Designing a minibinder against a prolyl 4-hydroxylase domain

A phenylalanine on a strand at the edge of a sheet marks this site, offering a binder both an aromatic ring and a backbone to pair with. The target is a Prymnesiophyceae protein containing a prolyl 4-hydroxylase alpha subunit Fe(2+) 2OG dioxygenase domain. All structures and binding changes here were predicted by computation, and none was observed experimentally.

Target sequence: FGPATRTLFRELRSARFVRFLEDLSGVSGLFPDPAYQGSGVHITSDGGYLNVHADFNARHLQPVMHRRVNMFIYLTPGWQEEYGGHLELWNRRMDKCEQRILPSYGRFVVFRSDSFSYHGHPLPMRLPPNVMRRSIAFYYYTKTRPRRECLDAKCKLHSTLFQ

Starting binder, 72 residues: MKKLKEMTVKERNEYYKKYIEEHPDKDVQRALIFDLIDGELEITQLISFDEDLDQEELLESIKNDFKEYLNQ

Computed backbone of the complex, before any changes:
Amino acid sequence: FGPATRTLFRELRSARFVRFLEDLSGVSGLFPDPAYQGSGVHITSDGGYLNVHADFNARHLQPVMHRRVNMFIYLTPGWQEEYGGHLELWNRRMDKCEQRILPSYGRFVVFRSDSFSYHGHPLPMRLPPNVMRRSIAFYYYTKTRPRRECLDAKCKLHSTLFQ
Amino acid sequence: MKKLKEMTVKERNEYYKKYIEEHPDKDVQRALIFDLIDGELEITQLISFDEDLDQEELLESIKNDFKEYLNQ
């Protein structure tokens, strides 16, 4: 990571920012990814895409961590509508794309994650030469999850659901 | 009912917790968008799929919380 990225990650991990996120999300007991296992820089080239999915567990390491807040930060300057790559937020039933969010430079998108928080950028991008979709994914976890958000009785189901 | 912008942080968290519990069939996906405007990070949009919540009042409350965060 570069110096600016390290400074950003330090703020995003701070107790002060985590408290702000708890207030924002209504989710208590948030903590950032302790080992950066899911969090990081993502680079996607021309024609790239990611199908719509839901994330709610990161790992089966002990103790189990429940992914509760997603943050995406977009880093490609000059992103144009015709490039595509919009973050899509889908409804609980997966029958309607409710919002398409252009990954504009410097934009943060923060949302709660549960087993019904469907999102992705499923349409293949059309990028000019030497343009890449650059982003940071950053995740926040809790030790437990509300029972109604679990897919099984023990609340241990996998970390990614694809449609 | 007390308006969201008049609530303390604790009160708003309890309001949302109860709202979600009382409306299990509602799609309450919420997303918040921050943009760089003149070199400063500003909250510009609240995305909610639930028509029954006052989106403008909620967004204003959240903007105030972010301003307080920045001033600490």
């Amino acid at each position: 990571f570069g110096p600016a990225t390290r400074t950003l990650f330090r703020e995003l991990r701070s107790a002060r920012f985590v408290r702000f996120l708890e207030d924002l999300s209504g989710v208590s007991g948030l903590f950032p990814d302790p080992a950066y296992q899911g969090s990081g820089v993502h680079i996607t080239s021309d024609g790239g895409y990611l199908n719509v999915h839901a994330d709610f567990n990161a790992r089966h390491l002990q103790p189990v961590m429940h992914r509760r807040v997603n943050m995406f930060i977009y880093l490609t300057p000059g992103w144009q509508e015709e490039y595509g790559g919009h973050l899509e937020l889908w409804n609980r039933r997966m029958d309607k794309c409710e919002q398409r969010i252009l990954p504009s430079y410097g934009r943060f998108v923060v949302f709660r994650s549960d087993s019904f928080s469907y999102h992705g950028h499923p349409l293949p991008m059309r990028l000019p030469p030497n343009v890449m979709r650059r982003s940071i994914a950053f995740y926040y976890y809790t030790k437990t999850r509300p029972r109604r958000e679990c897919l099984d009785a023990k609340c241990k189901l996998h970390s990614t659901l694809f449609q | 009912m007390k308006k969201l912008k008049e609530m303390t942080v604790k009160e708003r968290n309890e309001y949302y917790k109860k709202y979600i519990e009382e409306h299990p069939d509602k799609d309450v996906q919420r997303a918040l968008i921050f943009d760089l405007i003149d070199g400063e990070l500003e909250i510009t949009q609240l995305i909610s799929f639930d028509e029954d919540l006052d989106q403008e009042e909620l967004l204003e409350s959240i903007k105030n919380d972010f301003k307080e965060y920045l001033n600490q």

That phenylalanine is target Phe108. The binder's first strand paired with the target backbone there and at Val110, while its second helix lay against target Phe20 and Leu24. The starting design served as the first lead. Below, residues belong to the binder unless marked as the target's.

The first variant, Asn13→Ile with Tyr16→Phe, gave a predicted affinity loss. Both positions sit in the first helix. Asn13 had rested against target Asp23, and Ile13 reached target Glu22 as well, while Phe16 only grazed the surface. A greasy side chain beside acids may be a poor match, though the swaps were not separated here.

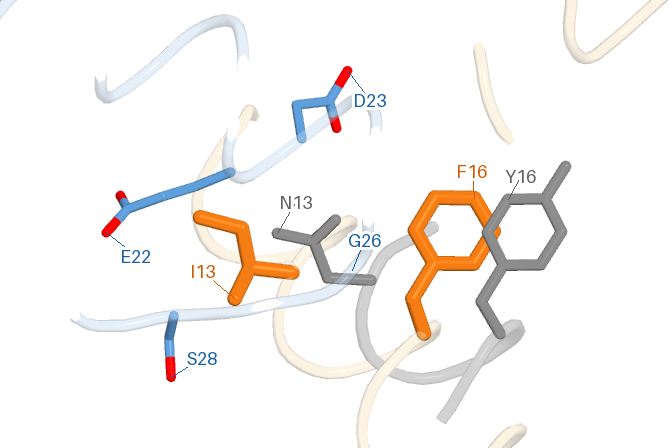
Asn13→Ile and Tyr16→Phe near target Glu22, Asp23 and Gly26, with old side chains gray, new ones orange and target residues blue. Here and below, any dashes link polar atoms that lie close in one sampled model; some don't hold up in repeat predictions, and the text doesn't count them.

Looking at Arg30→Phe with Ala31→Tyr, the predicted binding verdict was favorable. Loop residue Arg30 had sat close to the like charge of target Arg112, whereas Phe30 lay against target Leu24. On the first strand, Ala31 had hardly reached the target, and Tyr31 settled onto target Leu89 and Phe111. Relieving repulsion and covering a hydrophobic patch could both have helped. This became the current lead.

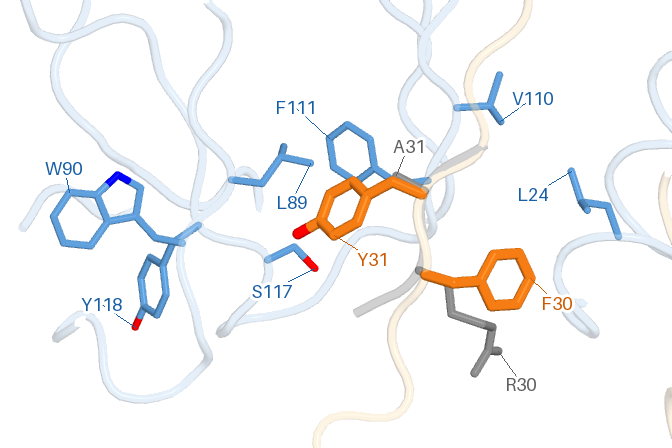
Arg30→Phe and Ala31→Tyr with target Leu24, Leu89 and Phe111.

The Phe66→Val variant's predicted affinity stayed about level with the current lead. In the second helix, valine still met target Phe20, suggesting that this contact did not need a ring. Gln29 lost its hydrogen bond to target Ser117 at no apparent cost. The swap was not kept.

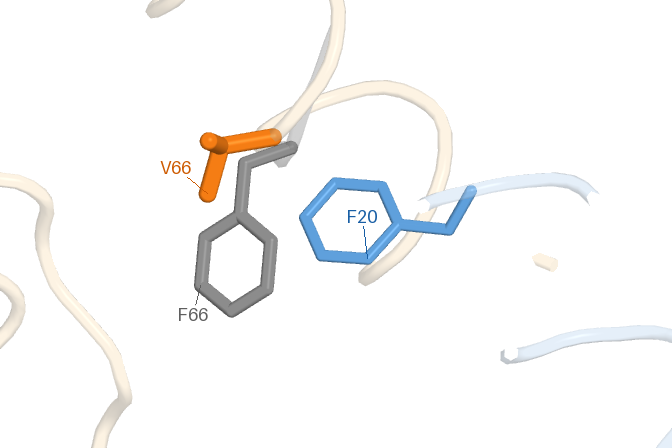
Phe66→Val beside target Phe20.

Under Tyr31→Leu with Phe34→Leu, predicted affinity went down. Leu31 kept the tyrosine's partners and added target Gln99, Ile101 and Val109. Leu34, on the same strand, held its backbone pairing and packing with target Phe108 but gave up target Phe20 and Val110. Either lost ring might have been responsible, and the wider reach of Leu31 did not rescue the pair.

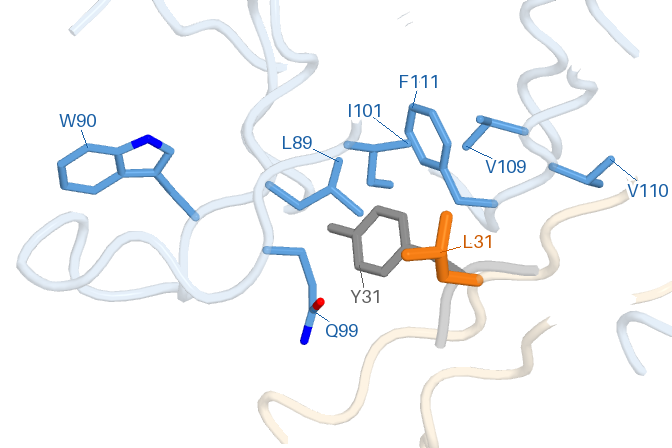
Tyr31→Leu among target Leu89, Gln99, Ile101, Val109 and Phe111.

Phe34→Tyr with Leu41→Ala produced a large predicted affinity loss. Tyr34 stayed on target Phe108 and Val110 but left target Phe20. On the second strand, Leu41 had covered target Phe108, and alanine made no lasting contact. Uncovering that ring could be costly, as could placing a hydroxyl in hydrophobic surroundings.

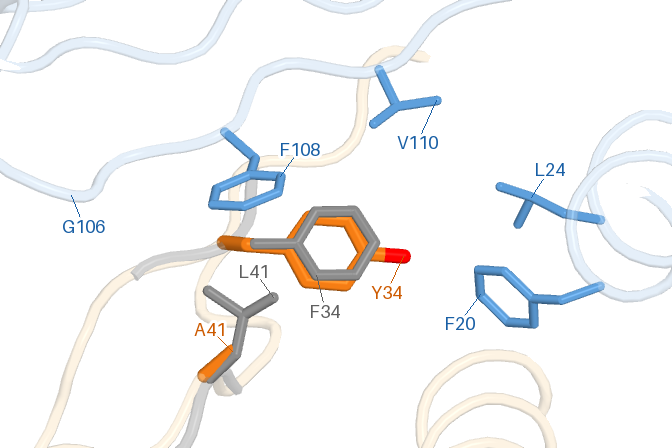
Phe34→Tyr and Leu41→Ala around target Phe20, Phe108 and Val110.

For Ile47→Leu with Tyr69→Glu, the modelled verdict was unfavorable. Leu47, on the second strand, retained target Gln99 and Ile101 but lost target Leu89. Tyr69, in the second helix, had hydrogen-bonded to target Glu11 and lain across target Arg16, Phe17 and Phe20. Glutamate kept only Phe20 of these and formed a salt bridge with target Arg19, but also approached target Asp23. Repulsion and reduced packing may have outweighed the new ion pair.

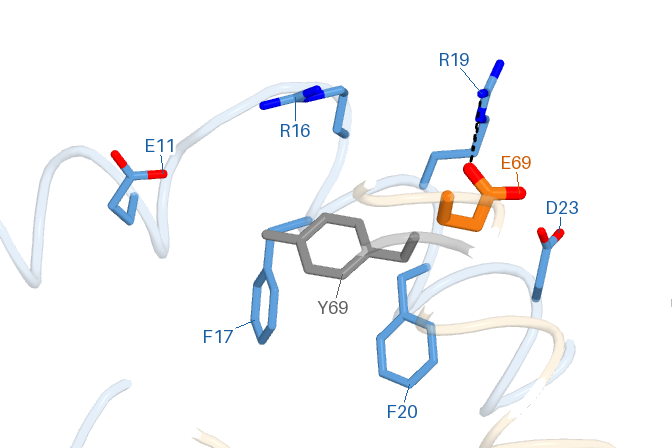
Tyr69→Glu near target Glu11, Arg16, Arg19, Phe20 and Asp23.

With Val28→Ile and Tyr31→Leu, expected affinity sank far below the current lead. Either loop residue at 28 only brushed target Arg112, and Leu31 again spread across the target's sheet. Gln29 lost its packing and backbone hydrogen bond with target Arg112. Both Leu31 variants had lost that bond, hinting that tyrosine helped position the preceding loop.

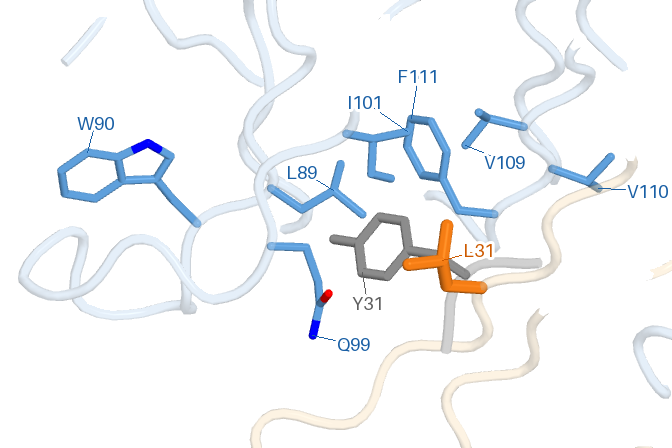
Tyr31→Leu facing target Leu89, Ile101, Val109 and Phe111.

Under Tyr31→Trp with Ile33→Ala, computed affinity fell sharply. Tryptophan kept target Leu89 and Phe111 and extended to target His119. Further along the strand, Ala33 still touched target Arg107 but no longer reached target Val109. The larger ring may have fitted poorly, or losing a branched, strand-favoring residue may have loosened the pairing.

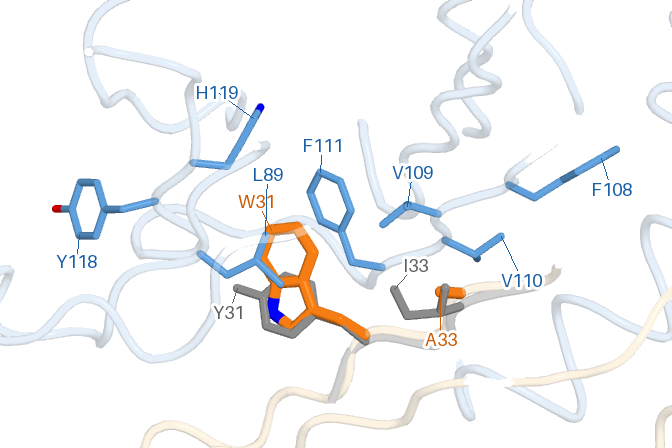
Tyr31→Trp and Ile33→Ala with target Leu89, Val109, Phe111 and His119.

Phe66→Tyr with Tyr69→Val came out at roughly predicted parity and was not kept. Val69 retained target Arg16 and Phe20 but lost target Phe17 and the hydrogen bond to target Glu11. Tyr66 picked up target Phe17 alongside Phe20, so one helix position may have compensated for the other.

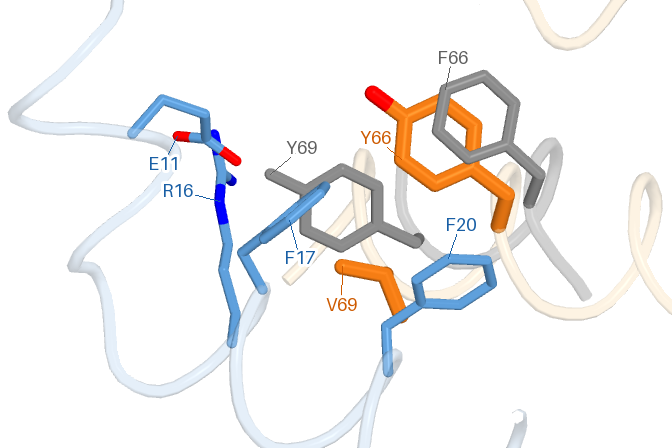
Phe66→Tyr and Tyr69→Val against target Glu11, Arg16, Phe17 and Phe20.

Looking at Arg12→Asn with Phe49→His, the predicted verdict was strongly unfavorable. From the first helix, Arg12 had hydrogen-bonded to the backbone of target Asp23, and the shorter asparagine had no stable partner. In its loop, His49 kept target Leu89 and Glu98 but lost target Asn91. That arginine bond had also vanished in the preceding, neutral variant, which casts some suspicion on putting a more polar ring against the target's leucine.

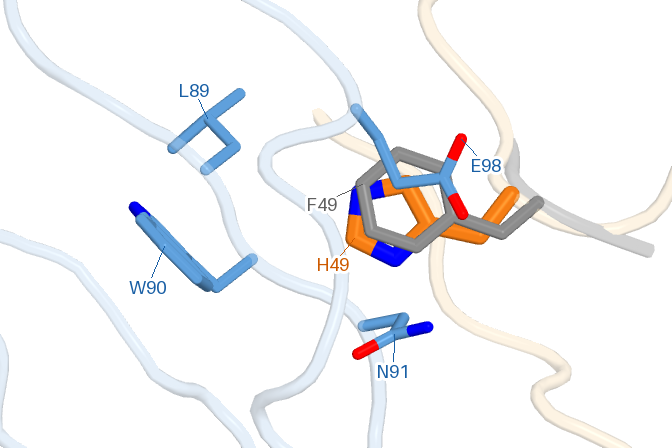
Phe49→His near target Leu89, Asn91 and Glu98.

The variant with Tyr31→Met and Ile62→Ser was predicted to bind less tightly than the current lead. Methionine added target Ile101 and Val109 to the tyrosine's partners. In the second helix, Ile62 had pressed against target Leu24, which serine scarcely reached. A flexible chain in place of a rigid ring and a small polar group facing leucine were both plausible costs.

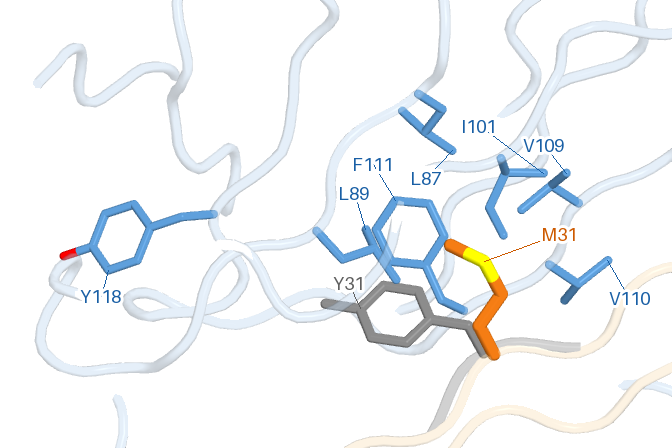
Tyr31→Met among target Leu89, Ile101, Val109 and Phe111.

Under Phe30→Val, predicted affinity held about steady, and the current lead stayed. Valine left target Leu24 and only skimmed target Val110, Phe111 and Arg112. The earlier gain therefore probably owed more to removing Arg30 or adding Tyr31 than to the ring of Phe30.

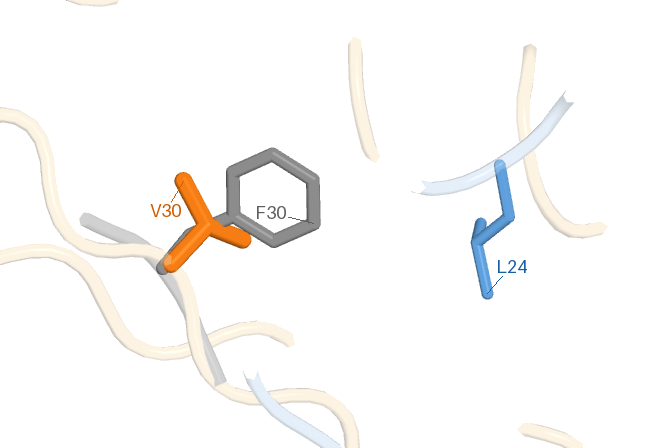
Phe30→Val near target Leu24.

Leu41→Met with Phe66→Ile brought a large predicted affinity loss. Met41 still met target Phe108 and Ile66 still met target Phe20, so the contacts offered no clear explanation. Since position 66 had tolerated valine, methionine at 41 was the likelier cause, though it was never tested alone.

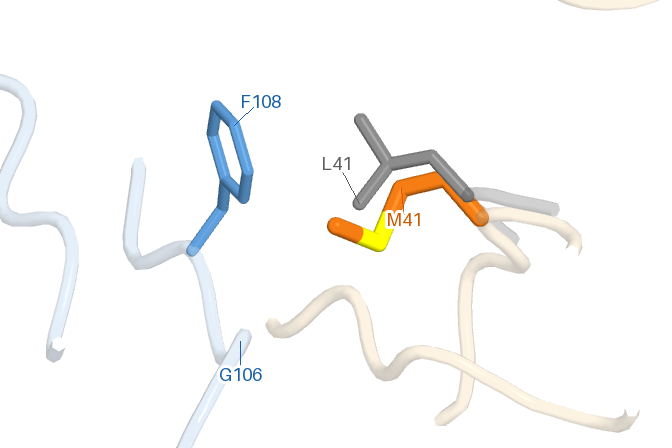
Leu41→Met beside target Gly106 and Phe108.

For Tyr16→Phe alone, the computed verdict was favorable, and it became the current lead. Neither ring made sustained contact with the target, so any effect was presumably indirect. Elsewhere, the Val28 backbone gained a hydrogen bond to target Arg112, while the Tyr69 backbone lost one to target Arg16. The result pointed to Asn13→Ile as the liability in the first variant, although the background had since changed.

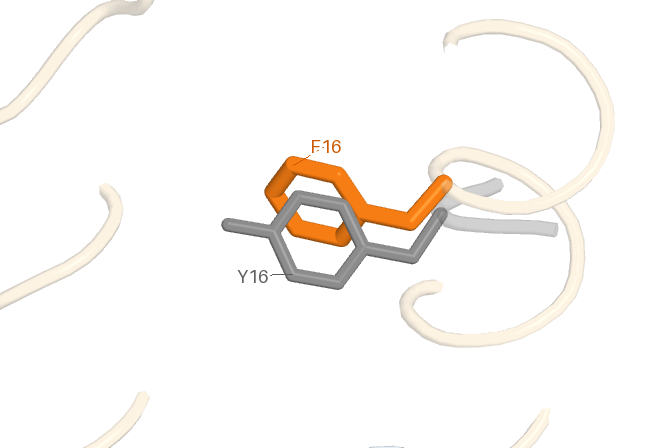
Tyr16→Phe, with no target residue close enough to be drawn.

With Gln29→Leu and Tyr69→Phe, expected affinity dropped below the current lead. Gln29 had packed against target Arg112 and hydrogen-bonded to its backbone and to target Ser117, all of which leucine lost. Phe69 preserved the tyrosine's packing but could not hydrogen-bond to target Glu11. That bond had seemed dispensable in the Val69 variant, making the loop glutamine the more probable loss.

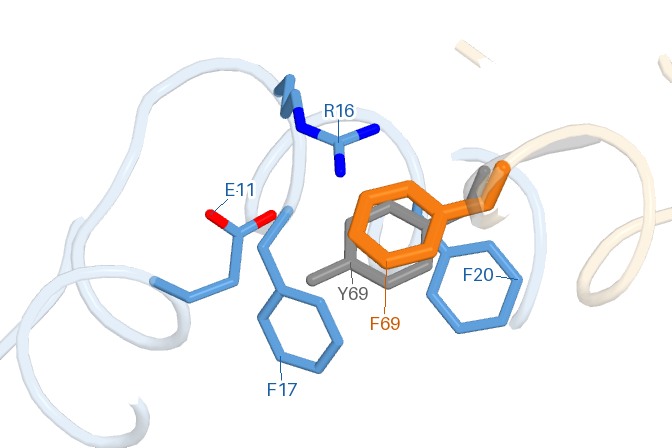
Tyr69→Phe with target Glu11, Arg16, Phe17 and Phe20.

Under Asp27→His with Phe34→Leu, predicted affinity went up, and both swaps entered the current lead. Loop residue Asp27 had touched target Arg92 while sitting near the like charge of target Asp114. Histidine kept Arg92, hydrogen-bonded to Asp114 and packed against target Phe116. Leu34 again retained only target Phe108, while Leu36 gained backbone pairing with target Gly106. Trading repulsion for a hydrogen bond was an appealing explanation, but neither swap was isolated. Leucine at 34 was at least tolerable here, shifting suspicion for its earlier loss toward Leu31.

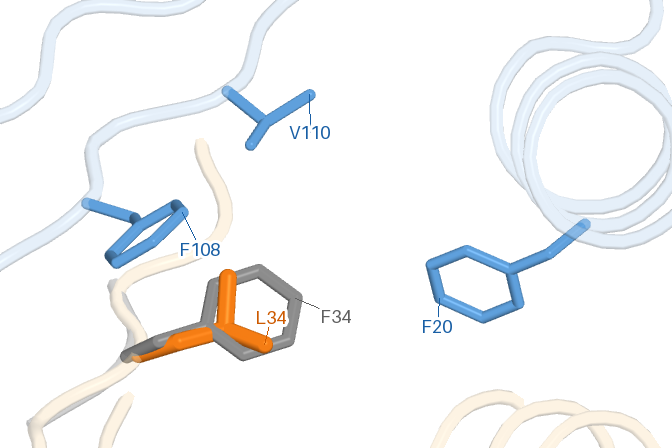
Phe34→Leu near target Phe20, Phe108 and Val110.

Asp35→Ser gave approximate predicted parity and was not kept. On the first strand, Asp35 had formed a salt bridge with target Arg107, whereas serine only grazed that residue and target Gly106. The bridge apparently added little, as often happens when water competes for the charges.

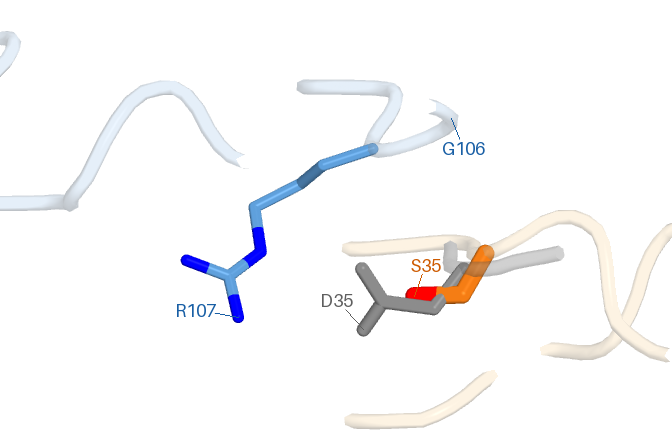
Asp35→Ser beside target Gly106 and Arg107.

The best design overall carried Tyr16→Phe, Asp27→His, Arg30→Phe, Ala31→Tyr and Phe34→Leu. It was predicted to bind far better than the start, and its interface was modelled with confidence.

Final binder: MKKLKEMTVKERNEYFKKYIEEHPDKHVQFYLILDLIDGELEITQLISFDEDLDQEELLESIKNDFKEYLNQ

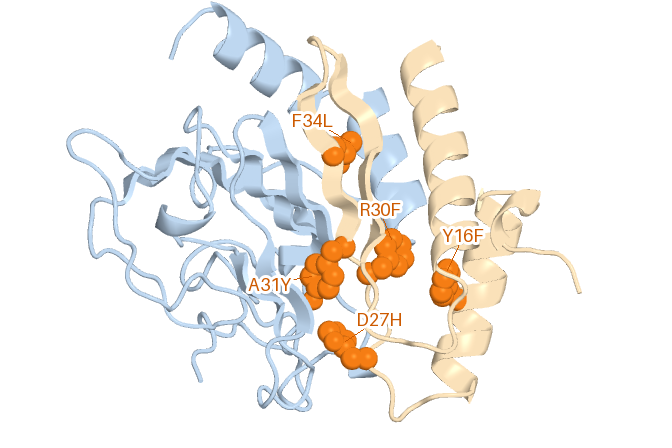
The final complex, with the target pale blue, the binder pale orange and side chains that differ from the start as orange spheres.

The predictions favor a binder that extends the target's sheet, pairing residues 32, 34 and 36 with target Val110, Phe108 and Gly106. Around that strand they favor Tyr31 on target Leu89 and Phe111, Ile33 on target Val109, Leu41 on target Phe108 and Phe49 on target Leu89. Every variant replacing one of those four fared worse, though each carried a second swap. In the loop they favor polar partners: His27 for target Asp114, and Gln29 for target Arg112 and Ser117.

On the helical side, they favor hydrophobic cover for target Phe20 and Leu24 from positions 62, 66 and 69, with latitude in shape at 66, plus phenylalanine at 16 just off the interface. Position 30 accepted a large or small hydrophobe, and the salt bridge at 35 looked optional. The predictions argue against like charges beside target Arg112 or Asp114, isoleucine at 13 facing the target's acids, and small or polar replacements on the main hydrophobic patches, and they give no reason to prefer a side chain simply because it touches more of the target.